# Redesigning a nanobody against a DUF503 protein

The target is a DUF503 domain-containing protein from an Eisenbacteria bacterium.

Target sequence: MFVGIVRIELHVPGASSLKDKRSVVRSLKDRIRERCSAAVAEVDHQDLWQRCALGVVVVSGTSHHIDELLQSVRQQVYSTPGAELLDWQEQRA

Starting nanobody, numbered sequentially along the chain: QVQLVESGGGLVQAGDSLRLSCAASGRTLSLIAMAWFRQAPGKEREFVAAILTIPDKTYYADSVRGRFTISKDNAKNTVNLRMNSLKSEDTAIYYCAAPRNLRLALIGDPSQYSYWGQGTQVTVSS

A model of the two together, with the target as the first chain:
């Protein structure tokens, strides 16, 4: 059993309210959950308009598939209008 | 579990162009970014350029901006550094590097990089 864990720090430069941020972040979380078969939660910066930290966890029977799932998560971040990657902190368990 | 191998160094004249390549092997899907550093004799290793694998975004040291271009070839798992308008100050060993984790504010800090190639010599004569 292989487990991939990543903490993703994001900038949301176009947000002028928490509501604006939540719209962008919710869309990204939904796509990570659905497209990457991942557990995802906002883990920090809940009170900041332009910052978000996501915790993401994936599980697989192979280490290679973990690599593929995490690359897919990175692609969802890239394809999300209004969100920009700041930090990617990955670990394996 | 990632190996990096540089190629394309050599001796050129000031004003010439040169293209360096960095081939990555091993667990390449885990690579978040790749960067070039250089080290002239008697100097500390300095940042040259970096590229994120996703998103496709580039970063340059001020001393090379406008002259050097970093790009990636996903099909070959290679990152290239095209060096135009070379100067004698560009003479150095050029190293390819990749981080294990990424903190963008530290993209130019060599301590953030876990994987390093052997280096390729670039010599620019005047």
């Amino acid at each position: 059993m292989f487990v991939g864990i990543v903490r993703i720090e994001l900038h949301v430069p176009g947000a002028s309210s928490l509501k604006d941020k939540r719209s962008v972040v919710r869309s990204l979380k939904d796509r990570i959950r659905e497209r990457c078969s991942a557990a995802v939660a906002e883990v920090d910066h809940q009170d900041l308009w332009q910052r978000c930290a996501l915790g993401v966890v994936v599980v697989s029977g192979t280490s290679h598939h973990i690599d593929e799932l995490l690359q897919s998560v990175r692609q969802q971040v890239y394809s999300t209008p209004g969100a920009e990657l700041l930090d990617w902190q990955e670990q394996r368990a | 579990q990632v190996q990096l191998v540089e190629s394309g160094g050599g001796l050129v004249q000031a004003g010439d162009s040169l293209r360096l390549s960095c081939a990555a092997s091993g667990r390449t899907l885990s690579l978040i970014a790749m960067a070039w550093f250089r080290q002239a004799p008697g100097k500390e290793r300095e940042f040259v350029a970096a590229i994120l694998t996703i998103p496709d975004k580039t970063y340059y040291a001020d001393s090379v901006r406008g002259r050097f271009t970093i790009s990636k070839d996903n099909a070959k798992n290679t990152v290239n550094l095209r060096m135009n308008s070379l100067k004698s100050e560009d003479t150095a060993i050029y190293y390819c590097a990749a981080p294990r984790n990424l903190r963008l504010a530290l993209i130019g800090d060599p301590s953030q990089y876990s994987y390093w190639g052997q280096g390729t010599q670039v010599t620019v004569s005047s």

Every structure and binding outcome here comes from computation, with nothing measured at the bench.

## L104M

How does L104M fare against the starting design, our first running best?

Prediction: About equally. Binder Leu104, in CDR3, rests against Leu86 on a target strand and forms a backbone-to-backbone hydrogen bond with it. Methionine, also hydrophobic, keeps both interactions. With nothing gained, leucine stays.

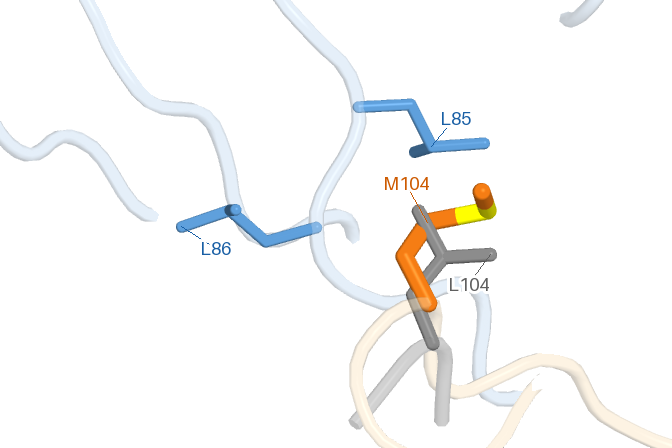
L104M beside target Leu85 and Leu86, with the old side chain gray, the new one orange and target residues blue, as in all close-ups. Each close-up shows one of several predicted models, with close polar atoms joined by dashes; the discussion ignores those that don't recur across predictions.

## I32V

What is I32V likely to do to binding?

Prediction: Likely nothing. Binder Ile32, in CDR1, lies against the target's helical Arg74 and strand residue Trp88. Valine is one carbon smaller yet reaches both, so that carbon seems dispensable. The running best is unchanged.

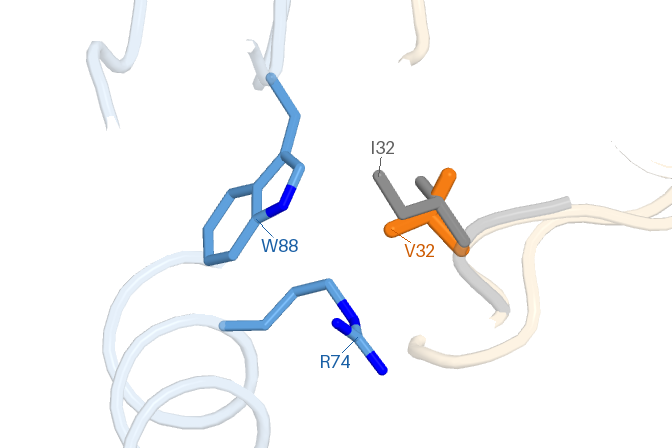
I32V with target Arg74 and Trp88.

## I32M + L102Q + R103I

Would I32M + L102Q + R103I hurt the binder's grip?

Prediction: Yes, badly, and the mutant cannot be placed reliably on the target. Besides lengthening residue 32, it alters two CDR3 residues: Leu102, whose backbone hydrogen-bonds to target Trp88 and Gln89, and Arg103, which lies against target Asp87. Losing a positive charge beside that aspartate may matter, but the three effects cannot be separated.

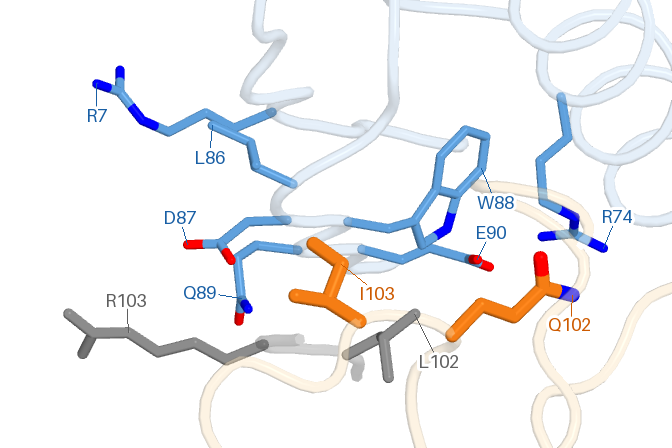
L102Q and R103I overlaid on the earlier pose, near target Asp87, Trp88 and Gln89.

## R27K + P55L + R103E

What does R27K + P55L + R103E do to affinity?

Prediction: Lowers it sharply, leaving no dependable pose. In the running best, CDR1's Arg27 hydrogen-bonds to target Ser63 and forms a salt bridge with Asp67, while CDR2's Pro55 sits against target Tyr78. Both change here, and Glu103 brings a negative charge to the position beside target Asp87. Repulsion is plausible, though not isolated.

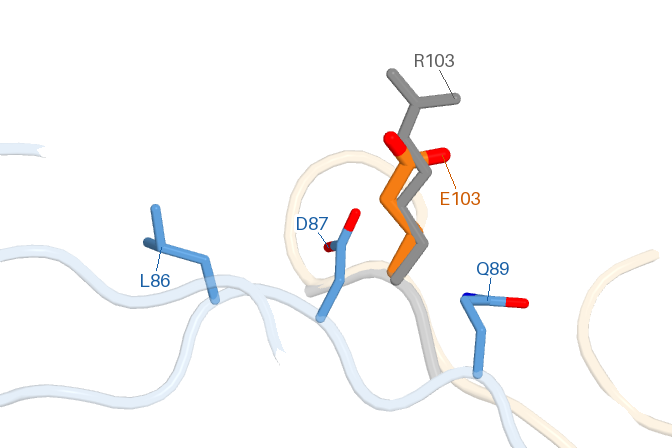
R103E overlaid on the earlier pose, near target Leu86, Asp87 and Gln89.

## R103F

Say we put R103F into the binder. Gain, loss or no real change?

Prediction: A large loss. This substitution alone leaves the binding arrangement uncertain. Phenylalanine supplies bulk but has neither arginine's charge nor its hydrogen-bond donors, which probably makes it a poor neighbor for target Asp87.

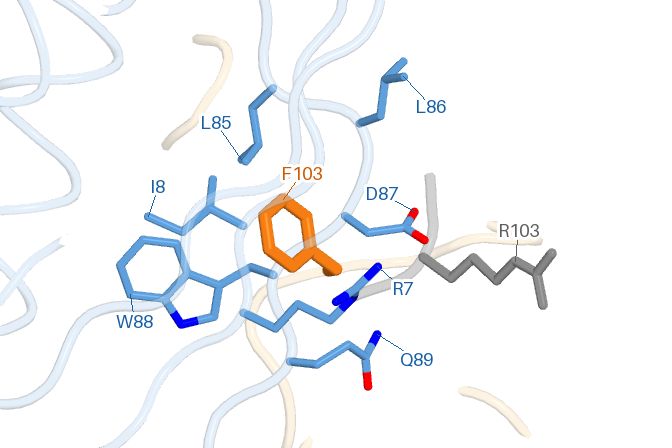
R103F overlaid on the earlier pose, near the target strand from Leu85 to Gln89.

## I54V + L102F

How does I54V + L102F compare with the running best?

Prediction: About the same. Binder Ile54, in CDR2, nestles among Gln71, Arg74, Gln75 and Tyr78 on the target helix, whereas the shorter valine only grazes Gln71, Gln75 and Tyr78. Phe102 keeps the backbone bonds to target Trp88 and Gln89 and adds contact with Leu85. A loss and a gain may cancel, and neither substitution is kept.

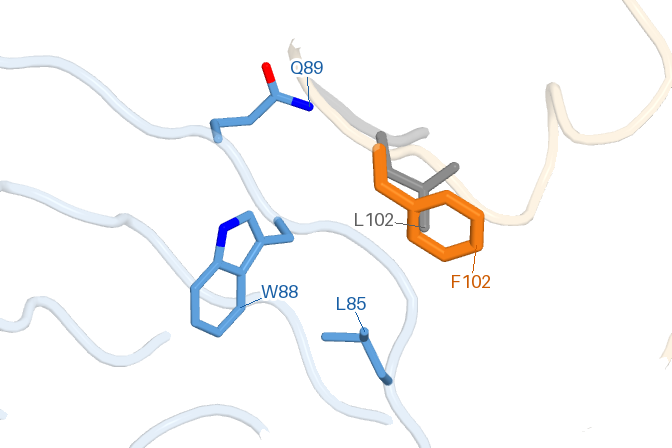
L102F with target Leu85, Trp88 and Gln89.

## R27K + R103N

What is R27K + R103N likely to do to binding?

Prediction: Greatly diminish it, with no well-defined complex. Lys27 stays positive but offers fewer hydrogen-bonding options to target Ser63 and Asp67. Asn103 is short and neutral where arginine lay against target Asp87. Since changing position 103 alone can be so costly, lysine is not necessarily responsible.

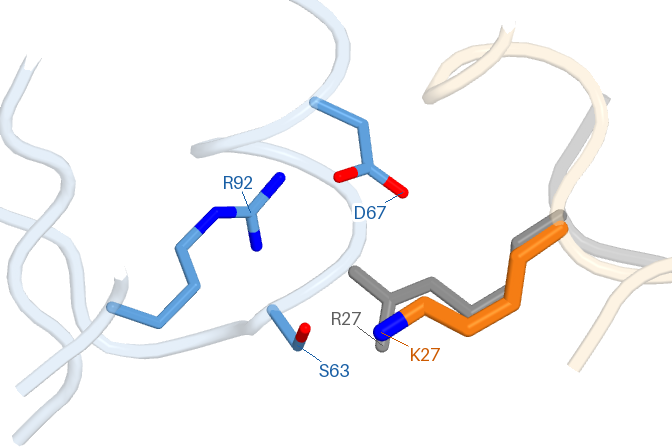
R27K overlaid on the earlier pose, near target Ser63, Asp67 and Arg92.

## R27Y + D56L

Would R27Y + D56L weaken the binder's hold?

Prediction: Yes, severely, and its placement becomes unclear. Tyrosine removes the like-charge encounter between binder Arg27 and target Arg92, but cannot form the salt bridge to Asp67. Leucine replaces CDR2's Asp56, which only brushes target Tyr78. The salt bridge is the more obvious sacrifice, though either substitution could contribute.

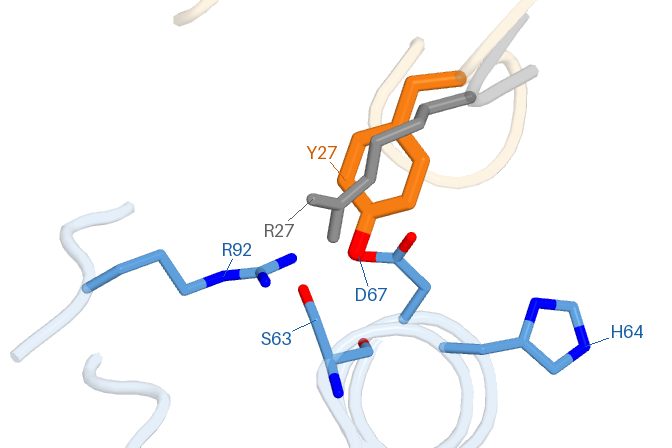
R27Y overlaid on the earlier pose, near target Ser63, His64, Asp67 and Arg92.

## L31Y + D56T

What happens to affinity with L31Y + D56T?

Prediction: It falls steeply, and no convincing pose emerges. Both binder residues are peripheral, with CDR1's Leu31 skimming target Arg74 and Asp56 skimming Tyr78. Such light contacts do not explain the result. These residues may help shape their loops.

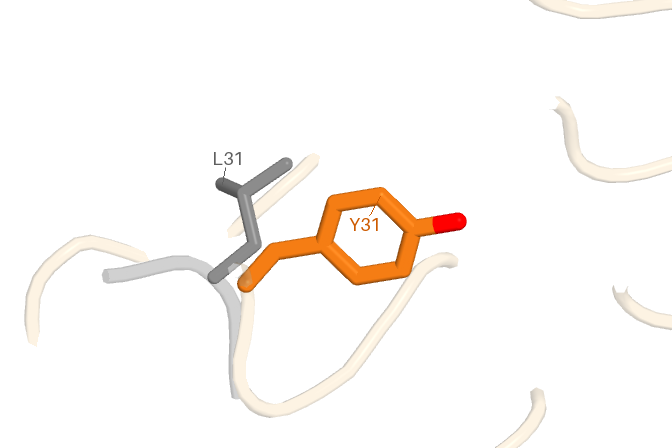
L31Y overlaid on the earlier pose, with no target residue close enough to draw.

## L104I

Suppose the binder carries L104I. Gain, loss or no real change?

Prediction: A large loss, with the complex poorly defined. Isoleucine is as large and hydrophobic as leucine, and it has the same backbone groups to offer target Leu86. It branches closer to the backbone, but the contacts give no clear explanation for such a drop.

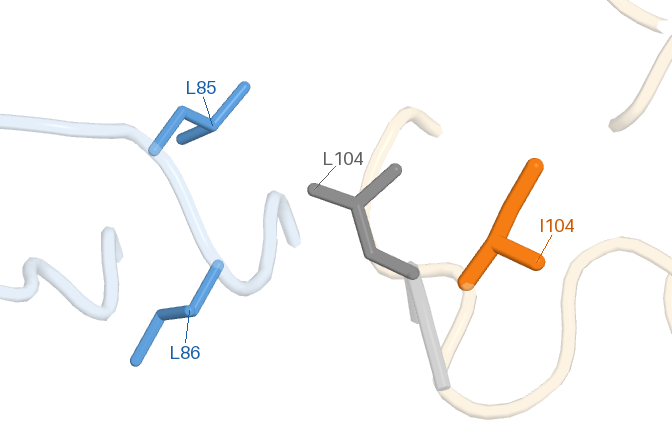
L104I overlaid on the earlier pose, beside target Leu85 and Leu86.

## R27S + L29S + I54V

How does R27S + L29S + I54V fare against the running best?

Prediction: Far worse, with no trustworthy pose. Binder Leu29, in CDR1, lies against target Asp67 and makes a backbone hydrogen bond to Arg74. Serines at 27 and 29 remove both a charge and a sizable surface beside Asp67, while Val54 offers the helix less bulk. Together they probably leave too little to hold it.

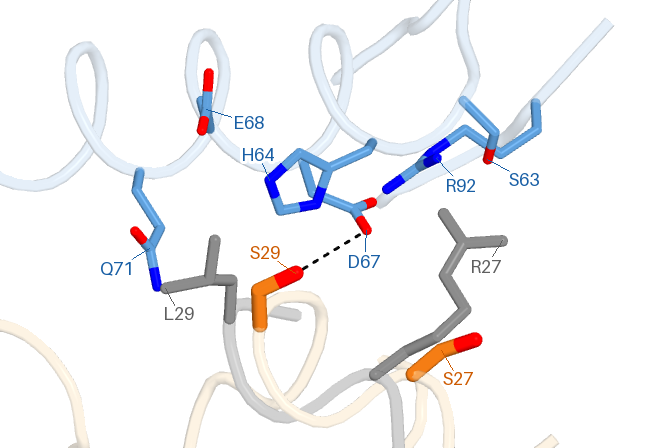
R27S and L29S near target Ser63, Asp67, Gln71 and Arg92.

## R103L

What should we expect R103L to do to binding?

Prediction: Diminish it greatly, again without a reliable pose. Leucine is smaller than phenylalanine and not aromatic, yet fares just as poorly. This suggests that the position beside target Asp87 needs arginine's charge or long polar reach.

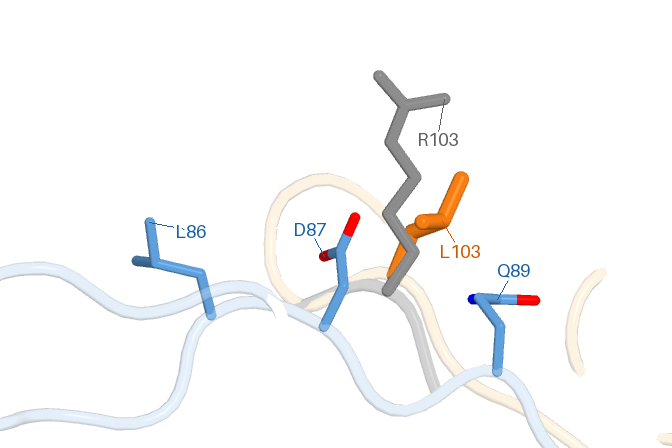
R103L overlaid on the earlier pose, near target Leu86, Asp87 and Gln89.

## L29I + T53I + N101R

Would L29I + T53I + N101R loosen the binder's grip?

Prediction: Yes, drastically, leaving its position in doubt. Ile29 reshapes the side chain against target Asp67, and Ile53 replaces a CDR2 threonine that has no steady target contact. CDR3's Asn101 touches target Gln89 and hydrogen-bonds to the Glu90 backbone. Arginine may be too long for that close fit, but it is not tested alone.

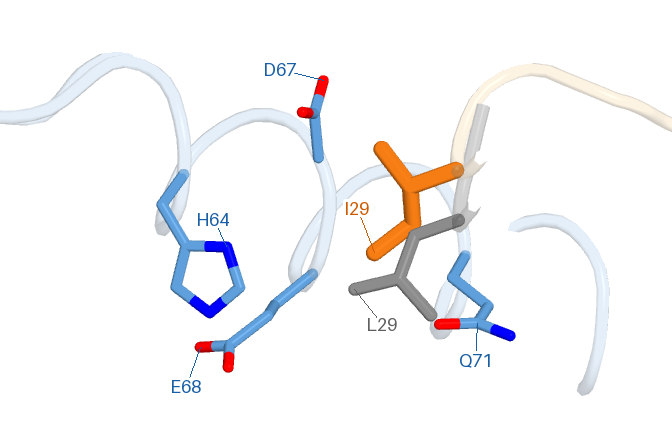
L29I near target His64, Asp67, Glu68 and Gln71.

## I54T + L102R

What does I54T + L102R do to affinity?

Prediction: Lowers it greatly, and the docking becomes uncertain. Threonine is smaller and more polar than the isoleucine lying along the target helix. Arginine adds charge at 102, where phenylalanine could reach the target's hydrophobic Leu85. Both positions may prefer nonpolar side chains, though the pair cannot show which matters more.

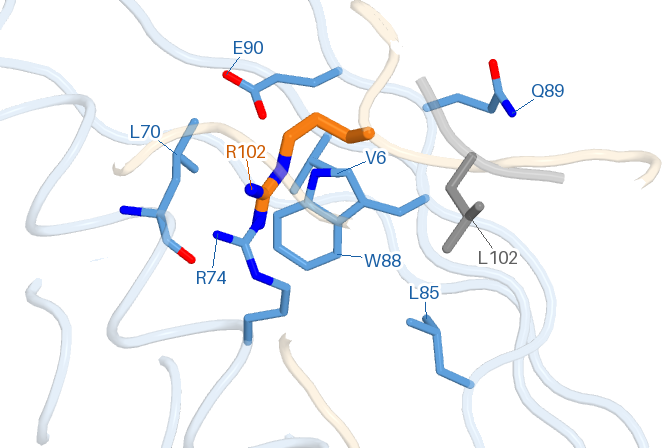
L102R overlaid on the earlier pose, near target Arg74, Leu85 and Trp88.

## L102T + R103H + L104K

Say we introduce L102T + R103H + L104K. Gain, loss or little change?

Prediction: A heavy loss, with no settled pose. This rewrites the CDR3 stretch that pairs with the target strand at Leu86 and Trp88. Two hydrophobic side chains become polar or charged, and mostly neutral histidine replaces the arginine beside target Asp87. Any of these could disturb the pairing.

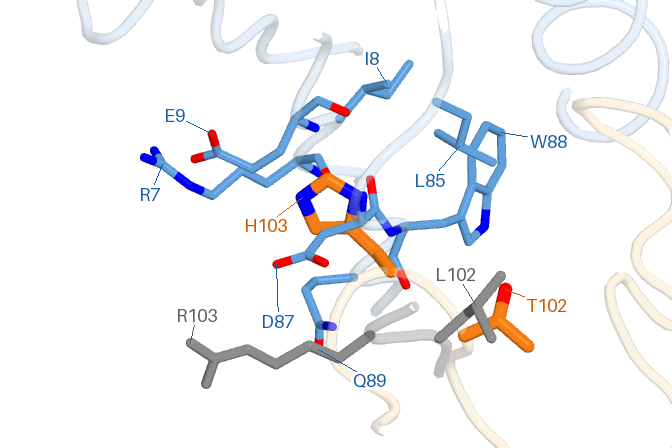
L102T and R103H overlaid on the earlier pose, near target Leu85, Asp87, Trp88 and Gln89.

## S30T

How does S30T measure up to the running best?

Prediction: It fares better. Binder Ser30, in CDR1, makes only glancing contact with target Asp67, while threonine settles against it. The added methyl group probably improves the fit without giving up a hydroxyl suited to this polar surface. Thr30 joins the running best.

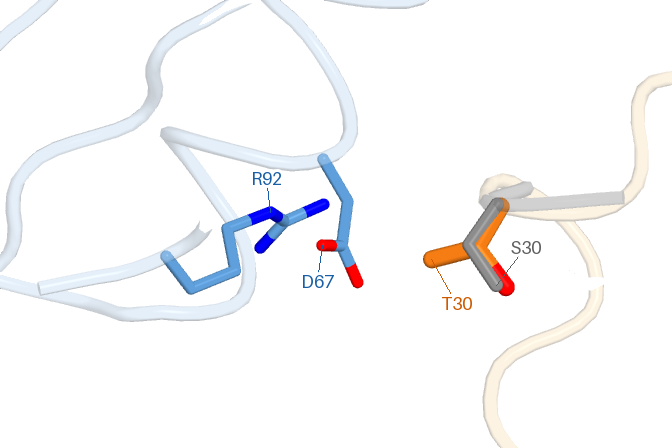
S30T with target Asp67 and Arg92.

## P55E + Q112L

What is P55E + Q112L likely to do to binding?

Prediction: Likely enhance it. Glu55 keeps proline's contact with target Tyr78 and adds a salt bridge to Arg74. That arginine also gains a hydrogen bond from binder Thr53 and a backbone hydrogen bond with Ile32, while losing the one with Leu29. Binder Ile54 slips away from target Gln71.

CDR3 residue 112 has no steady target contact as either glutamine or leucine. The changes around Arg74 are therefore the likelier explanation, although neither substitution is isolated. Both are carried forward.

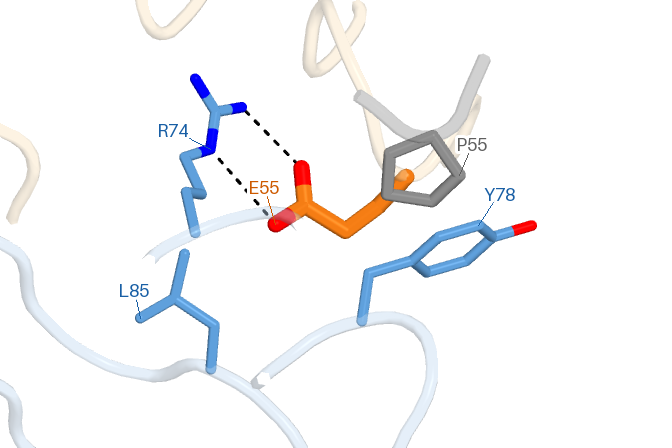
P55E with target Arg74, Tyr78 and Leu85.

## I32V + E55S + L104I

Would I32V + E55S + L104I hurt the binder's grip?

Prediction: No, it would improve it. Ser55 gives up the salt bridge to target Arg74 but stays against Tyr78. Val32 still touches Arg74, though it loses the backbone bond to it and the contact with Trp88. Meanwhile, binder Thr53 adds a backbone hydrogen bond to Arg74, and Ile54 regains target Gln71. Ile104 preserves both the packing and the backbone pairing with target Leu86.

Smaller side chains may let CDR2 sit more snugly on the helix, but no single substitution can claim the gain. All three enter the running best, including two that were neutral (I32V) or very costly (L104I) alone in the starting design.

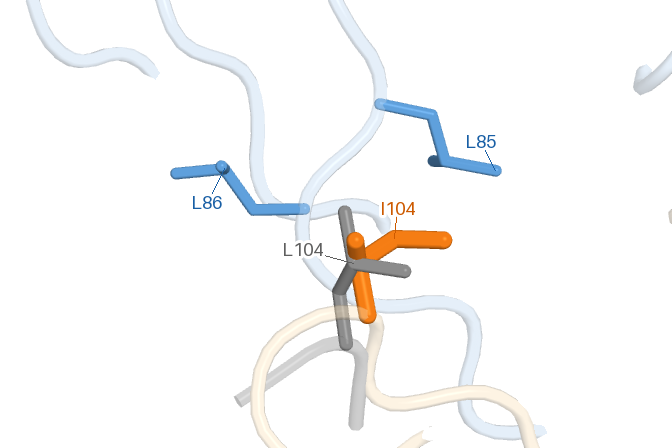
L104I with target Leu85 and Leu86.

## T30W + I54L + I104V

What does T30W + I54L + I104V do to affinity?

Prediction: Lowers it sharply. Trp30 abandons threonine's contact with target Asp67 and merely brushes Glu90 and Arg92. Leu54 keeps target Gln71, Arg74 and Tyr78 but loses Gln75. Val104 retains the interactions with Leu86, and binder Val32 regains target Trp88. Poorer fit along the helix is a reasonable inference, though the blame cannot be divided. The mutant is set aside.

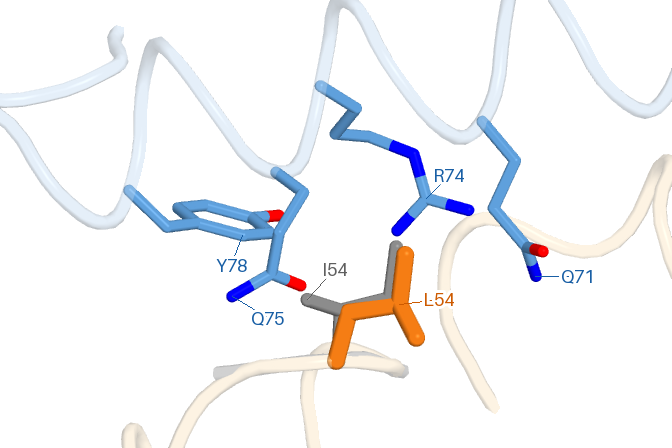
I54L with target Gln71, Arg74, Gln75 and Tyr78.

## What this target wants from a binder

The best design overall carries S30T + I32V + P55S + L104I + Q112L relative to the start. It is predicted to bind far better, with a confidently modelled interface.

Final sequence: QVQLVESGGGLVQAGDSLRLSCAASGRTLTLVAMAWFRQAPGKEREFVAAILTISDKTYYADSVRGRFTISKDNAKNTVNLRMNSLKSEDTAIYYCAAPRNLRIALIGDPSLYSYWGQGTQVTVSS

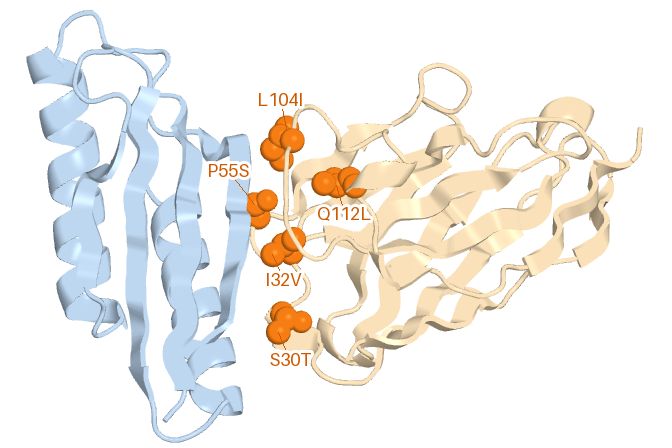
The final complex, with the target pale blue, the binder pale orange and side chains that differ from the start shown as orange spheres.

Along the target strand, the predictions favor backbone pairing by binder residues 102 and 104 with Trp88 and Leu86, and Asn101 bonded to the Glu90 backbone. Hydrophobic side chains suit 102 and 104, although the best shape at 104 depends on the rest of the binder. The clearest preference is Arg103, which forms a salt bridge with target Asp87 in the final model. Every mutant replacing it is predicted to bind far worse.

Around the helix, the predictions favor Arg27 reaching target Ser63 and Asp67, with Leu29 and a compact Thr30 also against Asp67. The case for Arg27 and Leu29 rests only on combined substitutions. Target Arg74 is a hub, hydrogen-bonding with binder Leu31 and Thr53 and touching Val32 and Ile54. Isoleucine at 54 spans the helix from Gln71 to Tyr78, and a small serine beside Tyr78 suffices at 55, with no salt bridge required.

The predictions argue against removing either interface arginine. More tentatively, they disfavor polar replacements at 54, 102 or 104 and bulky aromatics at 30 or 31. They also caution against judging a substitution in one background only, since its modelled effect can depend on the changes that accompany it.